# A nanobody against a collagen XIV-like protein, side chain by side chain

Our target was a collagen alpha-1(XIV) chain-like protein from Euteleosteomorpha, possibly a single domain of it: MLSTEQIRWCLWAPLVLLALVSSFPSKAQGQVPAPRRLRFKVLSPSKLLASWKEPKGDFDSYLFLYNSIPGGQQREIIVSKSDTKVLITDYNPSKDYTVNVIAVSGSEQSRPLQGRHKG

Our starting binder was this nanobody: QVKLEESGGGLVQAGRSLRLSCAASEHDYIILSMGWFRQAPGKERESVAVIRSFRGSTSYADSVKGRFTISRDNAKKTLYLQMNSLKPEDTAVYYCAAGRNLYGPFDSWGQGTQVTVSS

Backbone model:
């Protein structure tokens, strides 16, 4: 088993040659690993803490996006690779929030880690 | 599939300025890039200017650098193109576009607004 989880196809193939070819995936390059396990904690009537787990693999920083529902506007925060939390200080407890966390590397991005917090 | 509506086009003398606006509908999509494209009669549609969420980075076609400025107002859900020192060569239909990737293809397009620059 290779150390990367991107190479999950274990080599059970009945044909040795085909199994060896299947062992060399080409899809891991150029993809940025996504953040994991988005969580929310209300700290006060005006403050909502969002936190996540760091991606498994290399990346440069995060883009943190949030929007309050209904009628909210997309807000954007750039987050250092060393941080895994954002404090939303314009929190309104009567609104729901949609959050997306995206890991960025150069001109590439991960799939969004999306979550919703019901107020 | 955000709806985009351009405005601000018209007839203008060379050397003058116009500001184009693009209103985005209410949506629950994340928008990570927006841009202005143009198509002159008999020509291919070309990129004019792009603005991206990460770092607010902008890029411009060489032919418009220093004359055109792209900007975005998230509170108003509006994209702008300030076009200064207009030339007859800038005559085209201008299209607003939005995408869900920082650097990927655009997947929502406006109907276009005509800009005509007279000599």
């Amino acid at each position: 088993m290779l150390s990367t989880e991107q190479i999950r196809w274990c080599l059970w193939a009945p044909l040795v040659l085909l199994a060896l070819v299947s062992s060399f995936p080409s899809k891991a390059q150029g993809q940025v690993p996504a953040p994991r396990r988005l969580r929310f904690k209300v700290l006060s009537p005006s403050k909502l803490l969002a936190s996540w787990k760091e991606p498994k693999g290399d990346f440069d920083s995060y883009l943190f996006l949030y929007n309050s529902i209904p009628g909210g506007q997309q807000r954007e925060i750039i987050v250092s690779k060393s941080d895994t939390k954002v404090l939303i200080t314009d929190y309104n407890p009567s609104k729901d929030y949609t959050v997306n966390v995206i890991a960025v590397s150069g001109s590439e991005q991960s799939r969004p880690l999306q979550g919703r917090h019901k107020g | 599939q955000v709806k985009l509506e351009e405005s601000g086009g018209g007839l203008v003398q060379a050397g003058r300025s116009l500001r184009l606006s693009c209103a985005a509908s209410e949506h629950d999509y994340i928008i990570l890039s927006m841009g202005w494209f143009r198509q002159a009669p008999g020509k291919e549609r070309e990129s004019v200017a792009v603005i991206r969420s990460f770092r607010g980075s902008t890029s411009y076609a060489d032919s418009v650098k220093g004359r055109f400025t792209i900007s975005r107002d998230n509170a108003k859900k509006t994209l702008y193109l300030q076009m200064n020192s207009l030339k007859p060569e800038d005559t085209a239909v201008y299209y607003c576009a939005a995408g869900r990737n920082l650097y990927g293809p655009f997947d929502s397009w406006g109907q276009g607004t005509q800009v005509t620059v007279s000599s």

The site spanned target strands bearing hydrophobic Leu63, Leu65, Ile78, Ile102 and Val104, along with Glu76 and Asn100. Around them lay loops carrying Gln73, Gln74, Ser107, Glu108, Gln109 and Pro112. The nanobody met this surface with all three CDR loops and some framework. Residues are numbered sequentially along each chain, rather than by an antibody scheme.

Nobody measured binding here: every structure and outcome came from a model's predictions. Each mutant was made from, and compared with, the best design up to then, the parent. Replacements were always in the nanobody.

## 1. Isoleucine 31 to glycine

Changing isoleucine 31 to glycine, in CDR1, was predicted to impair binding severely. Ile31 had made a backbone hydrogen bond to the target's Gln74, and the mutant could not be placed reliably. Glycine keeps the backbone atoms, so its flexibility may have unsettled the loop that presented them.

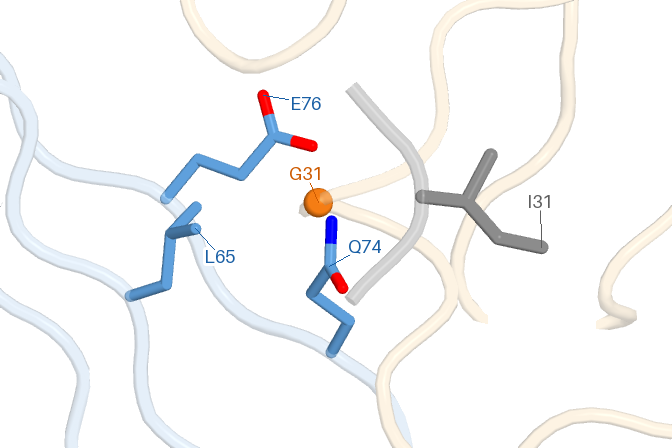
Isoleucine 31 to glycine, overlaid on the parent's pose, with the old side chain gray, the new residue orange and target Leu65, Gln74 and Glu76 blue. In every panel, a dashed line is a polar contact in that particular model; a bond that most other predictions lack is treated as absent in the text.

## 2. Serine 53 to glycine and phenylalanine 54 to tyrosine

With serine 53 changed to glycine and phenylalanine 54 to tyrosine, the model made binding far less likely. In CDR2, Ser53 had hydrogen-bonded to target Glu76, while Phe54 lay against target Ile78 and Val104. No dependable pose remained. Losing one hydroxyl or pushing another toward hydrophobic residues could each have been costly.

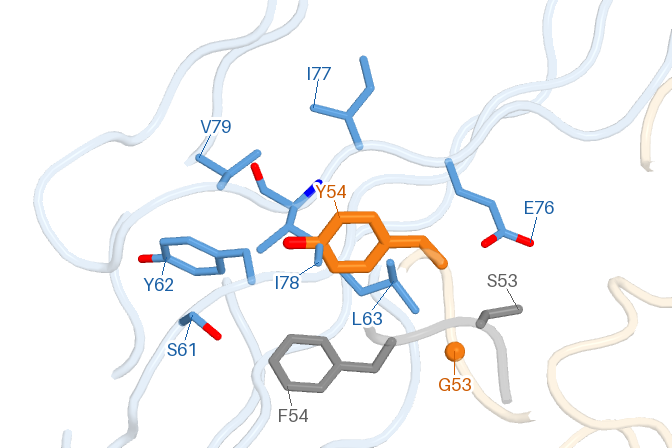
Serine 53 to glycine and phenylalanine 54 to tyrosine, overlaid on the parent's pose near target Leu63, Glu76 and Ile78.

## 3. Asparagine 101 to arginine

Replacing asparagine 101 with arginine, in CDR3, was predicted to improve binding, and this mutant became the parent. Both side chains only grazed target Gln109, so direct contacts did not explain the gain. A positive charge near the target's acidic Glu108 was one plausible benefit.

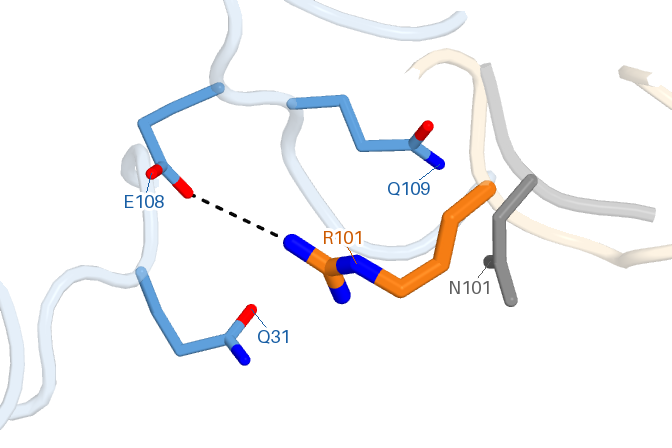
Asparagine 101 to arginine, with target Gln31, Glu108 and Gln109.

## 4. Arginine 55 to glycine

The arginine 55 to glycine mutant was predicted to bind much more weakly. This CDR2 arginine had rested against target Ile78, and without it the model found no convincing arrangement. This parent may have depended on that packing, or on a stiffer loop.

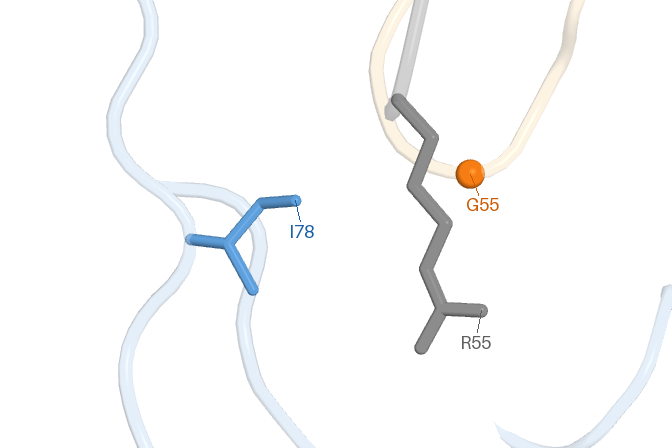
Arginine 55 to glycine, overlaid on the parent's pose beside target Ile78.

## 5. Leucine 102 to isoleucine and tyrosine 103 to phenylalanine

Leucine 102 to isoleucine, together with tyrosine 103 to phenylalanine, left the nanobody far less likely to bind, by the model. Its Leu102 had touched target Leu63 and made a backbone hydrogen bond to target Gln109, while its Tyr103 leaned on target Ser107. The pose became uncertain, and this mutant alone could not say which CDR3 replacement was responsible.

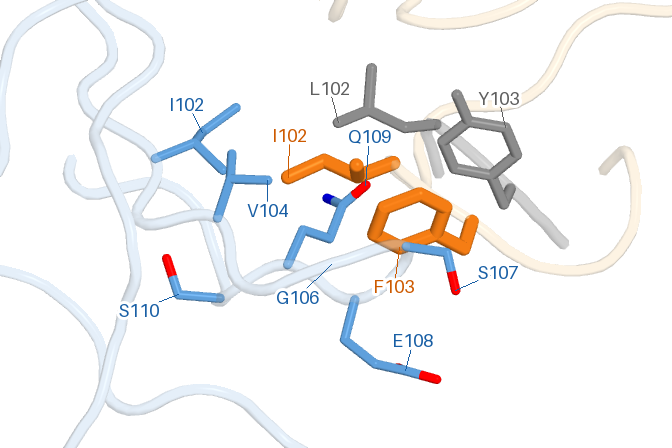
Leucine 102 to isoleucine and tyrosine 103 to phenylalanine, overlaid on the parent's pose by target Val104, Ser107 and Gln109.

## 6. Isoleucine 30 to glutamate

Turning isoleucine 30 into glutamate was predicted to weaken binding sharply. In CDR1, Ile30 had sat against target Leu65 and Asn100, whereas the mutant had no trustworthy pose. Burying a carboxylate beside a leucine means stripping away its water, probably with little in return.

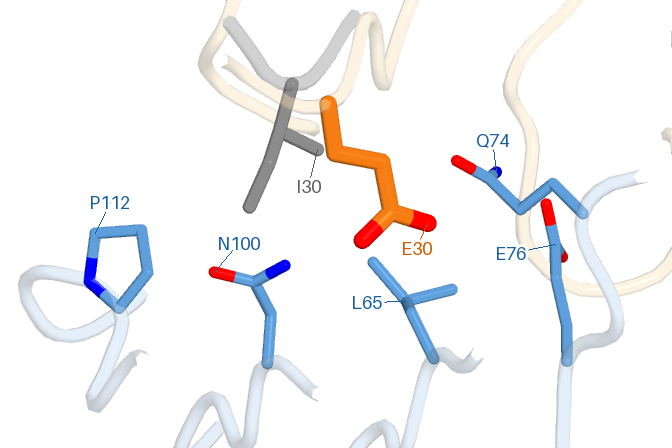
Isoleucine 30 to glutamate, overlaid on the parent's pose among target Leu65, Asn100 and Pro112.

## 7. Isoleucine 30 to threonine

Isoleucine 30 to threonine was predicted to impair binding. Threonine still touched target Leu65 and traded packing against target Asn100 for a hydrogen bond, while the nanobody's Leu102 picked up target Val104. Apparently these gains did not repay the loss of hydrophobic bulk.

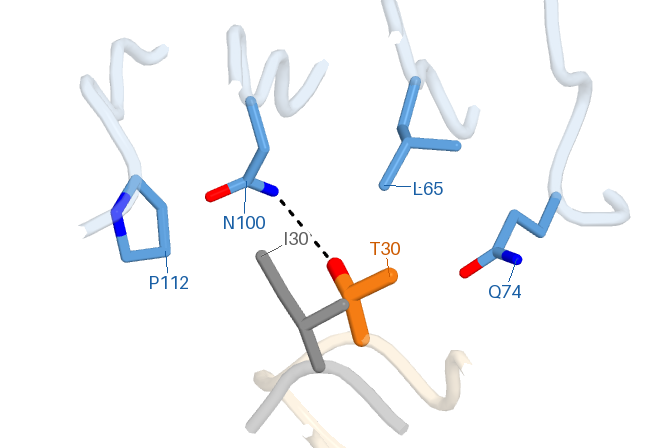
Isoleucine 30 to threonine, with target Leu65, Asn100 and Pro112.

## 8. Arginine 100 to lysine

Swapping arginine 100 for lysine, in CDR3, left predicted binding about the same, so the parent stayed. Either residue merely brushed target Gln109, and the positive charge was preserved.

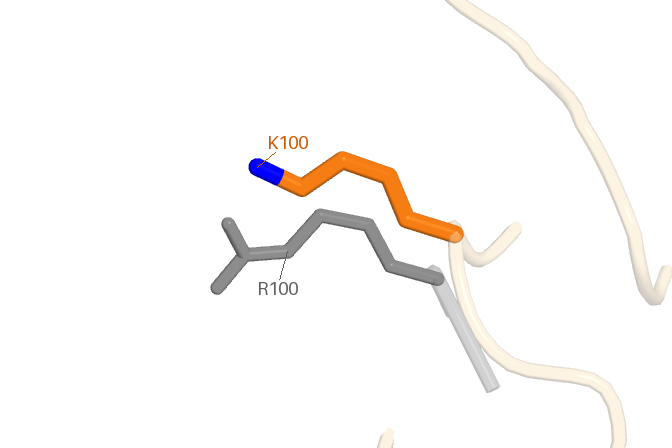
Arginine 100 to lysine, with no target residue near enough to draw.

## 9. Leucine 102 to isoleucine

With leucine 102 to isoleucine alone, the nanobody was predicted to bind more tightly, and this became the parent. The backbone hydrogen bond to target Gln109 survived, contact with target Leu63 dropped away, and framework Ala75 settled against target Gln73. Those contacts offered no clear explanation, though isoleucine's branching near the backbone may have steadied the loop.

Notice that mutant 5 differed from this one only by Phe103, which pointed to that replacement as its problem.

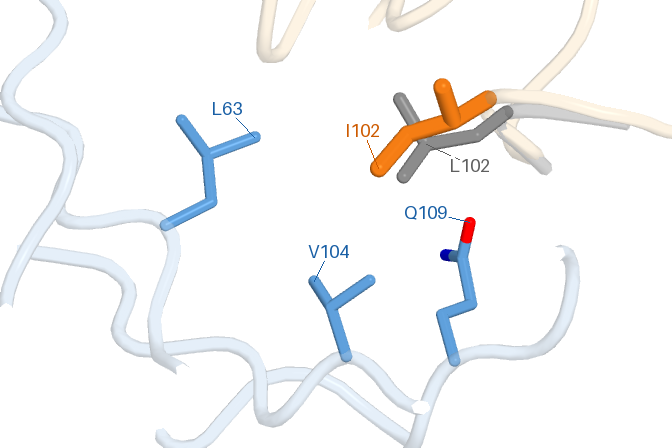
Leucine 102 to isoleucine, with target Leu63, Val104 and Gln109.

## 10. Aspartate 28 to glutamate

Aspartate 28 to glutamate, in CDR1, made no appreciable difference to predicted binding and was not kept. Aspartate had no lasting contact, and the longer glutamate just reached target Gln114. The nanobody's Ile102 also met target Leu63, without evident benefit.

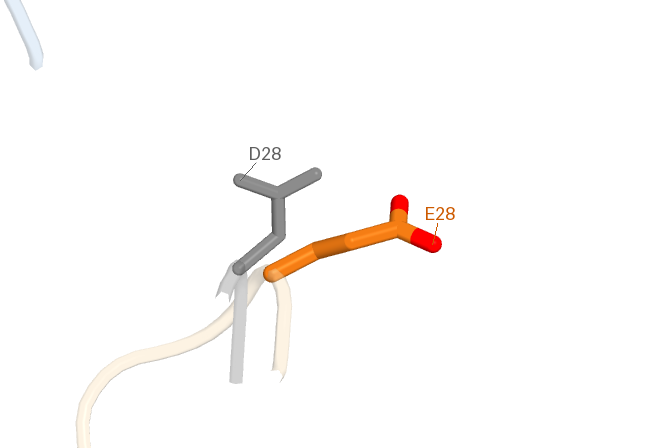
Aspartate 28 to glutamate, with the parent overlaid on the mutant's pose and no target residue within drawing range.

## 11. Isoleucine 102 to leucine and tyrosine 103 to phenylalanine

Returning isoleucine 102 to leucine while changing tyrosine 103 to phenylalanine was predicted to impair binding greatly. Leu102 kept the backbone bond to target Gln109 and added packing there and at target Leu63, and Phe103 still met target Ser107. The nanobody's Ile30 and Arg55 even gained contact with target Leu65 and Ile78, respectively.

But its Arg100 lost a backbone hydrogen bond to target Gln109, and its Arg101 lost a salt bridge that the parent made with target Glu108. Extra packing seemingly could not replace these polar links.

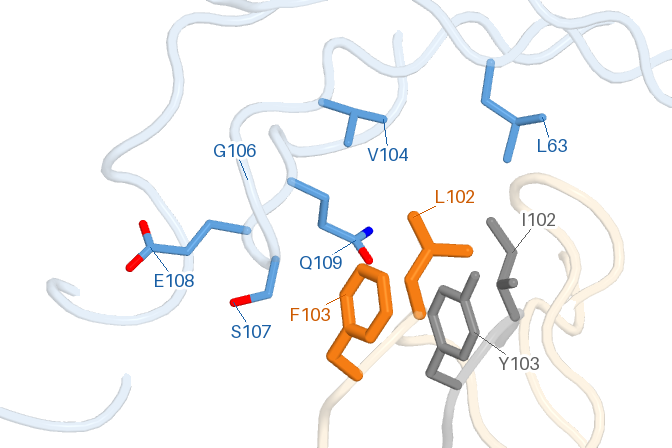
Isoleucine 102 to leucine and tyrosine 103 to phenylalanine, with target Leu63, Ser107, Glu108 and Gln109.

## 12. Isoleucine 30 to leucine and arginine 55 to glycine

Combining isoleucine 30 to leucine with arginine 55 to glycine made binding more likely, by the model, and both were carried forward. In this parent, Ile30 touched target Asn100 and Pro112; leucine reached target Leu65 as well. The nanobody's Ile102 gained target Leu63, although its Arg100 lost the backbone bond to target Gln109.

Why was glycine acceptable now, unlike in mutant 4? Arg55 here only skimmed target Ile78, as did glycine, so perhaps there was less to lose. Leucine was not tested alone, and the credit belonged to the pair.

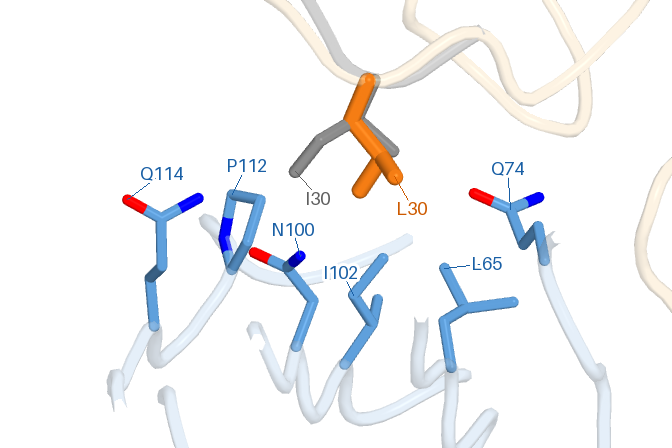
Isoleucine 30 to leucine, with target Leu65, Asn100, Ile102 and Pro112.

## 13. Arginine 100 to asparagine

Predicted binding held steady when arginine 100 became asparagine, and the parent was retained. Both residues made only glancing contact with target Gln109, while the nanobody's Ser53 added packing against target Glu76. Even the charge at position 100 seemed dispensable.

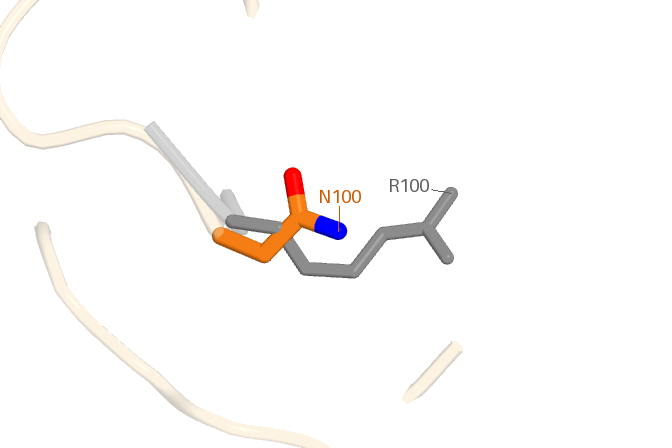
Arginine 100 to asparagine, with no target residue close enough to show.

## 14. Tyrosine 103 to tryptophan and phenylalanine 106 to tyrosine

Tyrosine 103 to tryptophan, paired with phenylalanine 106 to tyrosine, left predicted binding essentially unchanged, and neither was kept. The larger ring spread from target Ser107 onto Val104 and Glu108, and the nanobody's Ser53 drew against target Glu76. Its position 106, also in CDR3, made no stable contact either way.

Tryptophan, like tyrosine and unlike phenylalanine, carries a hydrogen-bond donor. That might explain its acceptance beside this polar loop, although no such bond was identified.

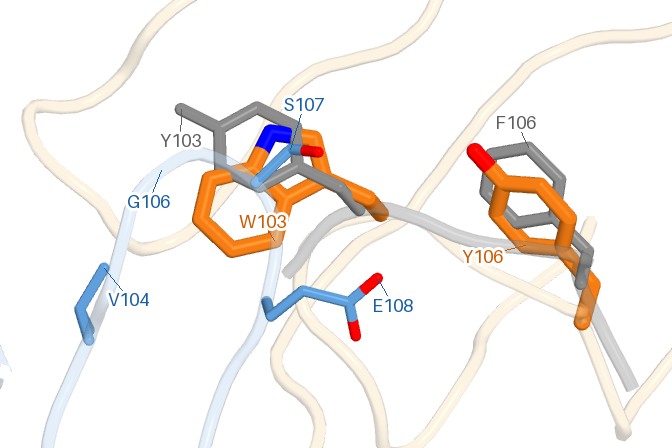
Tyrosine 103 to tryptophan and phenylalanine 106 to tyrosine, with target Val104, Ser107 and Glu108.

## 15. Leucine 30 to valine and arginine 101 to asparagine

A mutant carrying leucine 30 to valine and arginine 101 to asparagine was predicted to bind far more weakly. Leu30 had covered target Leu65, Asn100 and Pro112, while Arg101 paired with target Glu108 and lay along Gln109. The model could no longer settle on a pose. The shorter hydrophobic side chain, the missing charge or both may have been responsible.

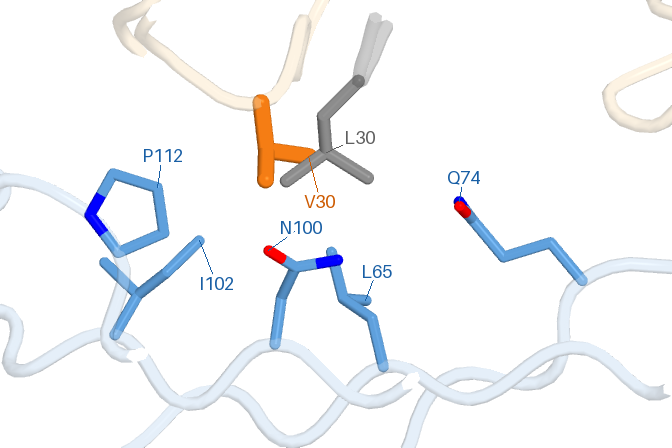
Leucine 30 to valine, with target Leu65, Asn100 and Pro112.

## 16. Aspartate 28 to asparagine

Changing aspartate 28 to asparagine was about neutral for predicted binding, so the parent stood. Neither residue engaged the target consistently, which presumably explained why removing the charge mattered so little.

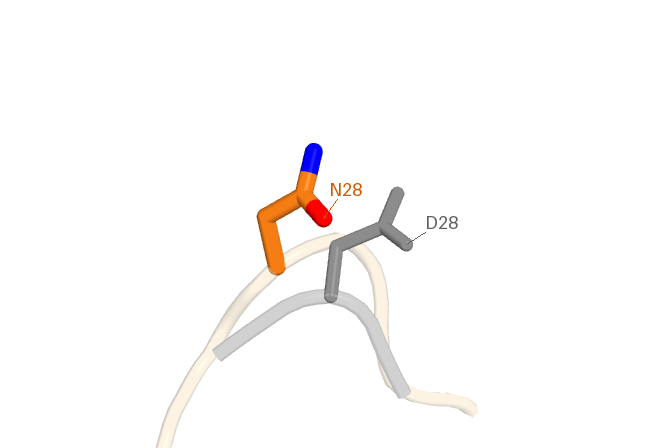
Aspartate 28 to asparagine, with no target residue nearby to draw.

## 17. Phenylalanine 54 to leucine

Phenylalanine 54 to leucine made the nanobody less likely to bind, by the model. Leucine reached the same target residues, Leu63, Ile78 and Val104, but the pose shifted. A broad, flat, nonpolar ring probably fitted this patch better than a smaller branched chain.

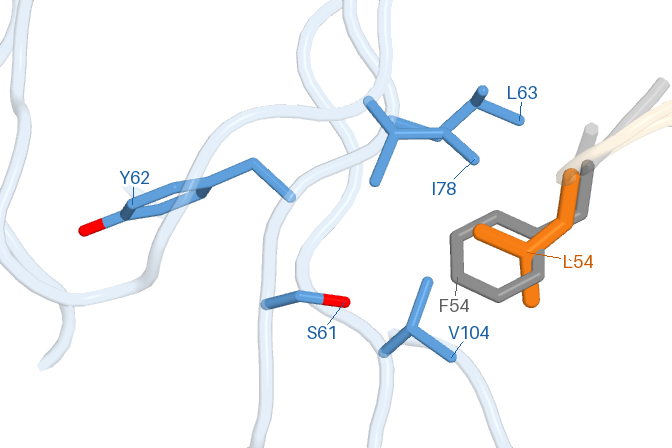
Phenylalanine 54 to leucine, with target Leu63, Ile78 and Val104.

## 18. Leucine 30 to serine

Replacing leucine 30 with serine was predicted to impair binding heavily. Serine lost target Leu65 and scarcely reached target Asn100 and Pro112. The nanobody's Tyr29 found target Asn67 and Thr98, and its Arg100 regained the backbone bond to target Gln109. Evidently neither compensated for leaving that largely hydrophobic patch uncovered.

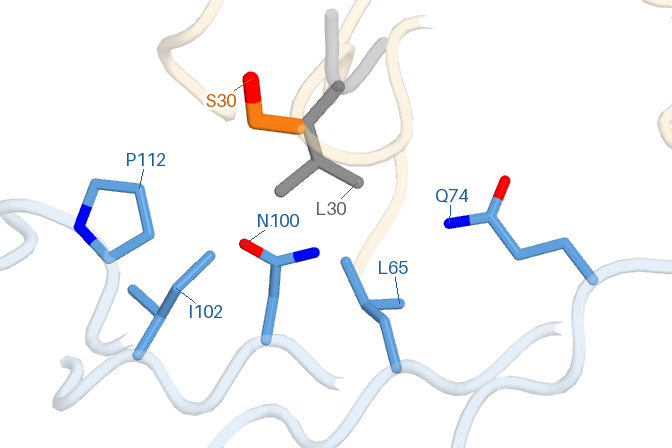
Leucine 30 to serine, with target Leu65, Asn100 and Pro112.

## The resulting design

The best design overall was mutant 12: QVKLEESGGGLVQAGRSLRLSCAASEHDYLILSMGWFRQAPGKERESVAVIRSFGGSTSYADSVKGRFTISRDNAKKTLYLQMNSLKPEDTAVYYCAAGRRIYGPFDSWGQGTQVTVSS

It carried four replacements: isoleucine 30 to leucine, arginine 55 to glycine, asparagine 101 to arginine and leucine 102 to isoleucine. The model placed its interface confidently and rated it far more likely to bind than the starting nanobody.

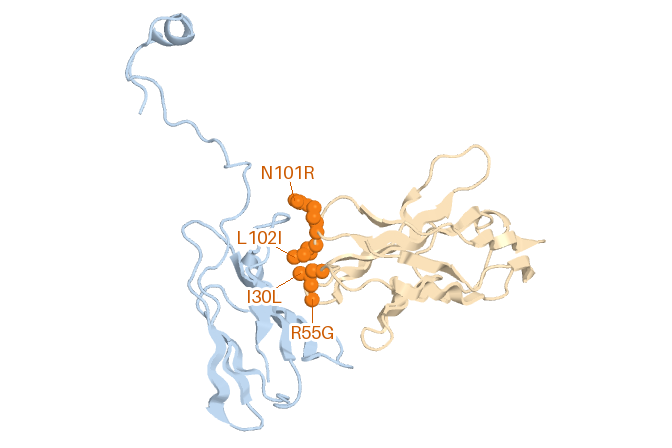
The whole final complex, with the target pale blue, the nanobody pale orange and the replaced side chains as orange spheres.

## What this target wanted from a binder

The predictions favored hydrophobic side chains on the target's strands: leucine or isoleucine at nanobody position 30, over target Leu65, Asn100 and Pro112, and phenylalanine at 54, over target Leu63, Ile78 and Val104.

At the target's Ser107 to Gln109 loop, they favored arginine at nanobody position 101 for a salt bridge, isoleucine at 102 with its backbone hydrogen bond, and tyrosine at 103, where tryptophan also seemed acceptable. The modelled interface further included the nanobody's Leu32 against target Ile102, its Ser53 and Arg72 bonding to target Glu76, and its Asn74 and Ala75 meeting the target's Gln73 and Gln74 loop. None of those residues was tested singly.

Nanobody positions 28 and 100 tolerated the replacements tried, while glycine at 55 depended on its context. The predictions argued against small polar or acidic residues at 30, glycine at 31, leucine at 54 and phenylalanine at 103.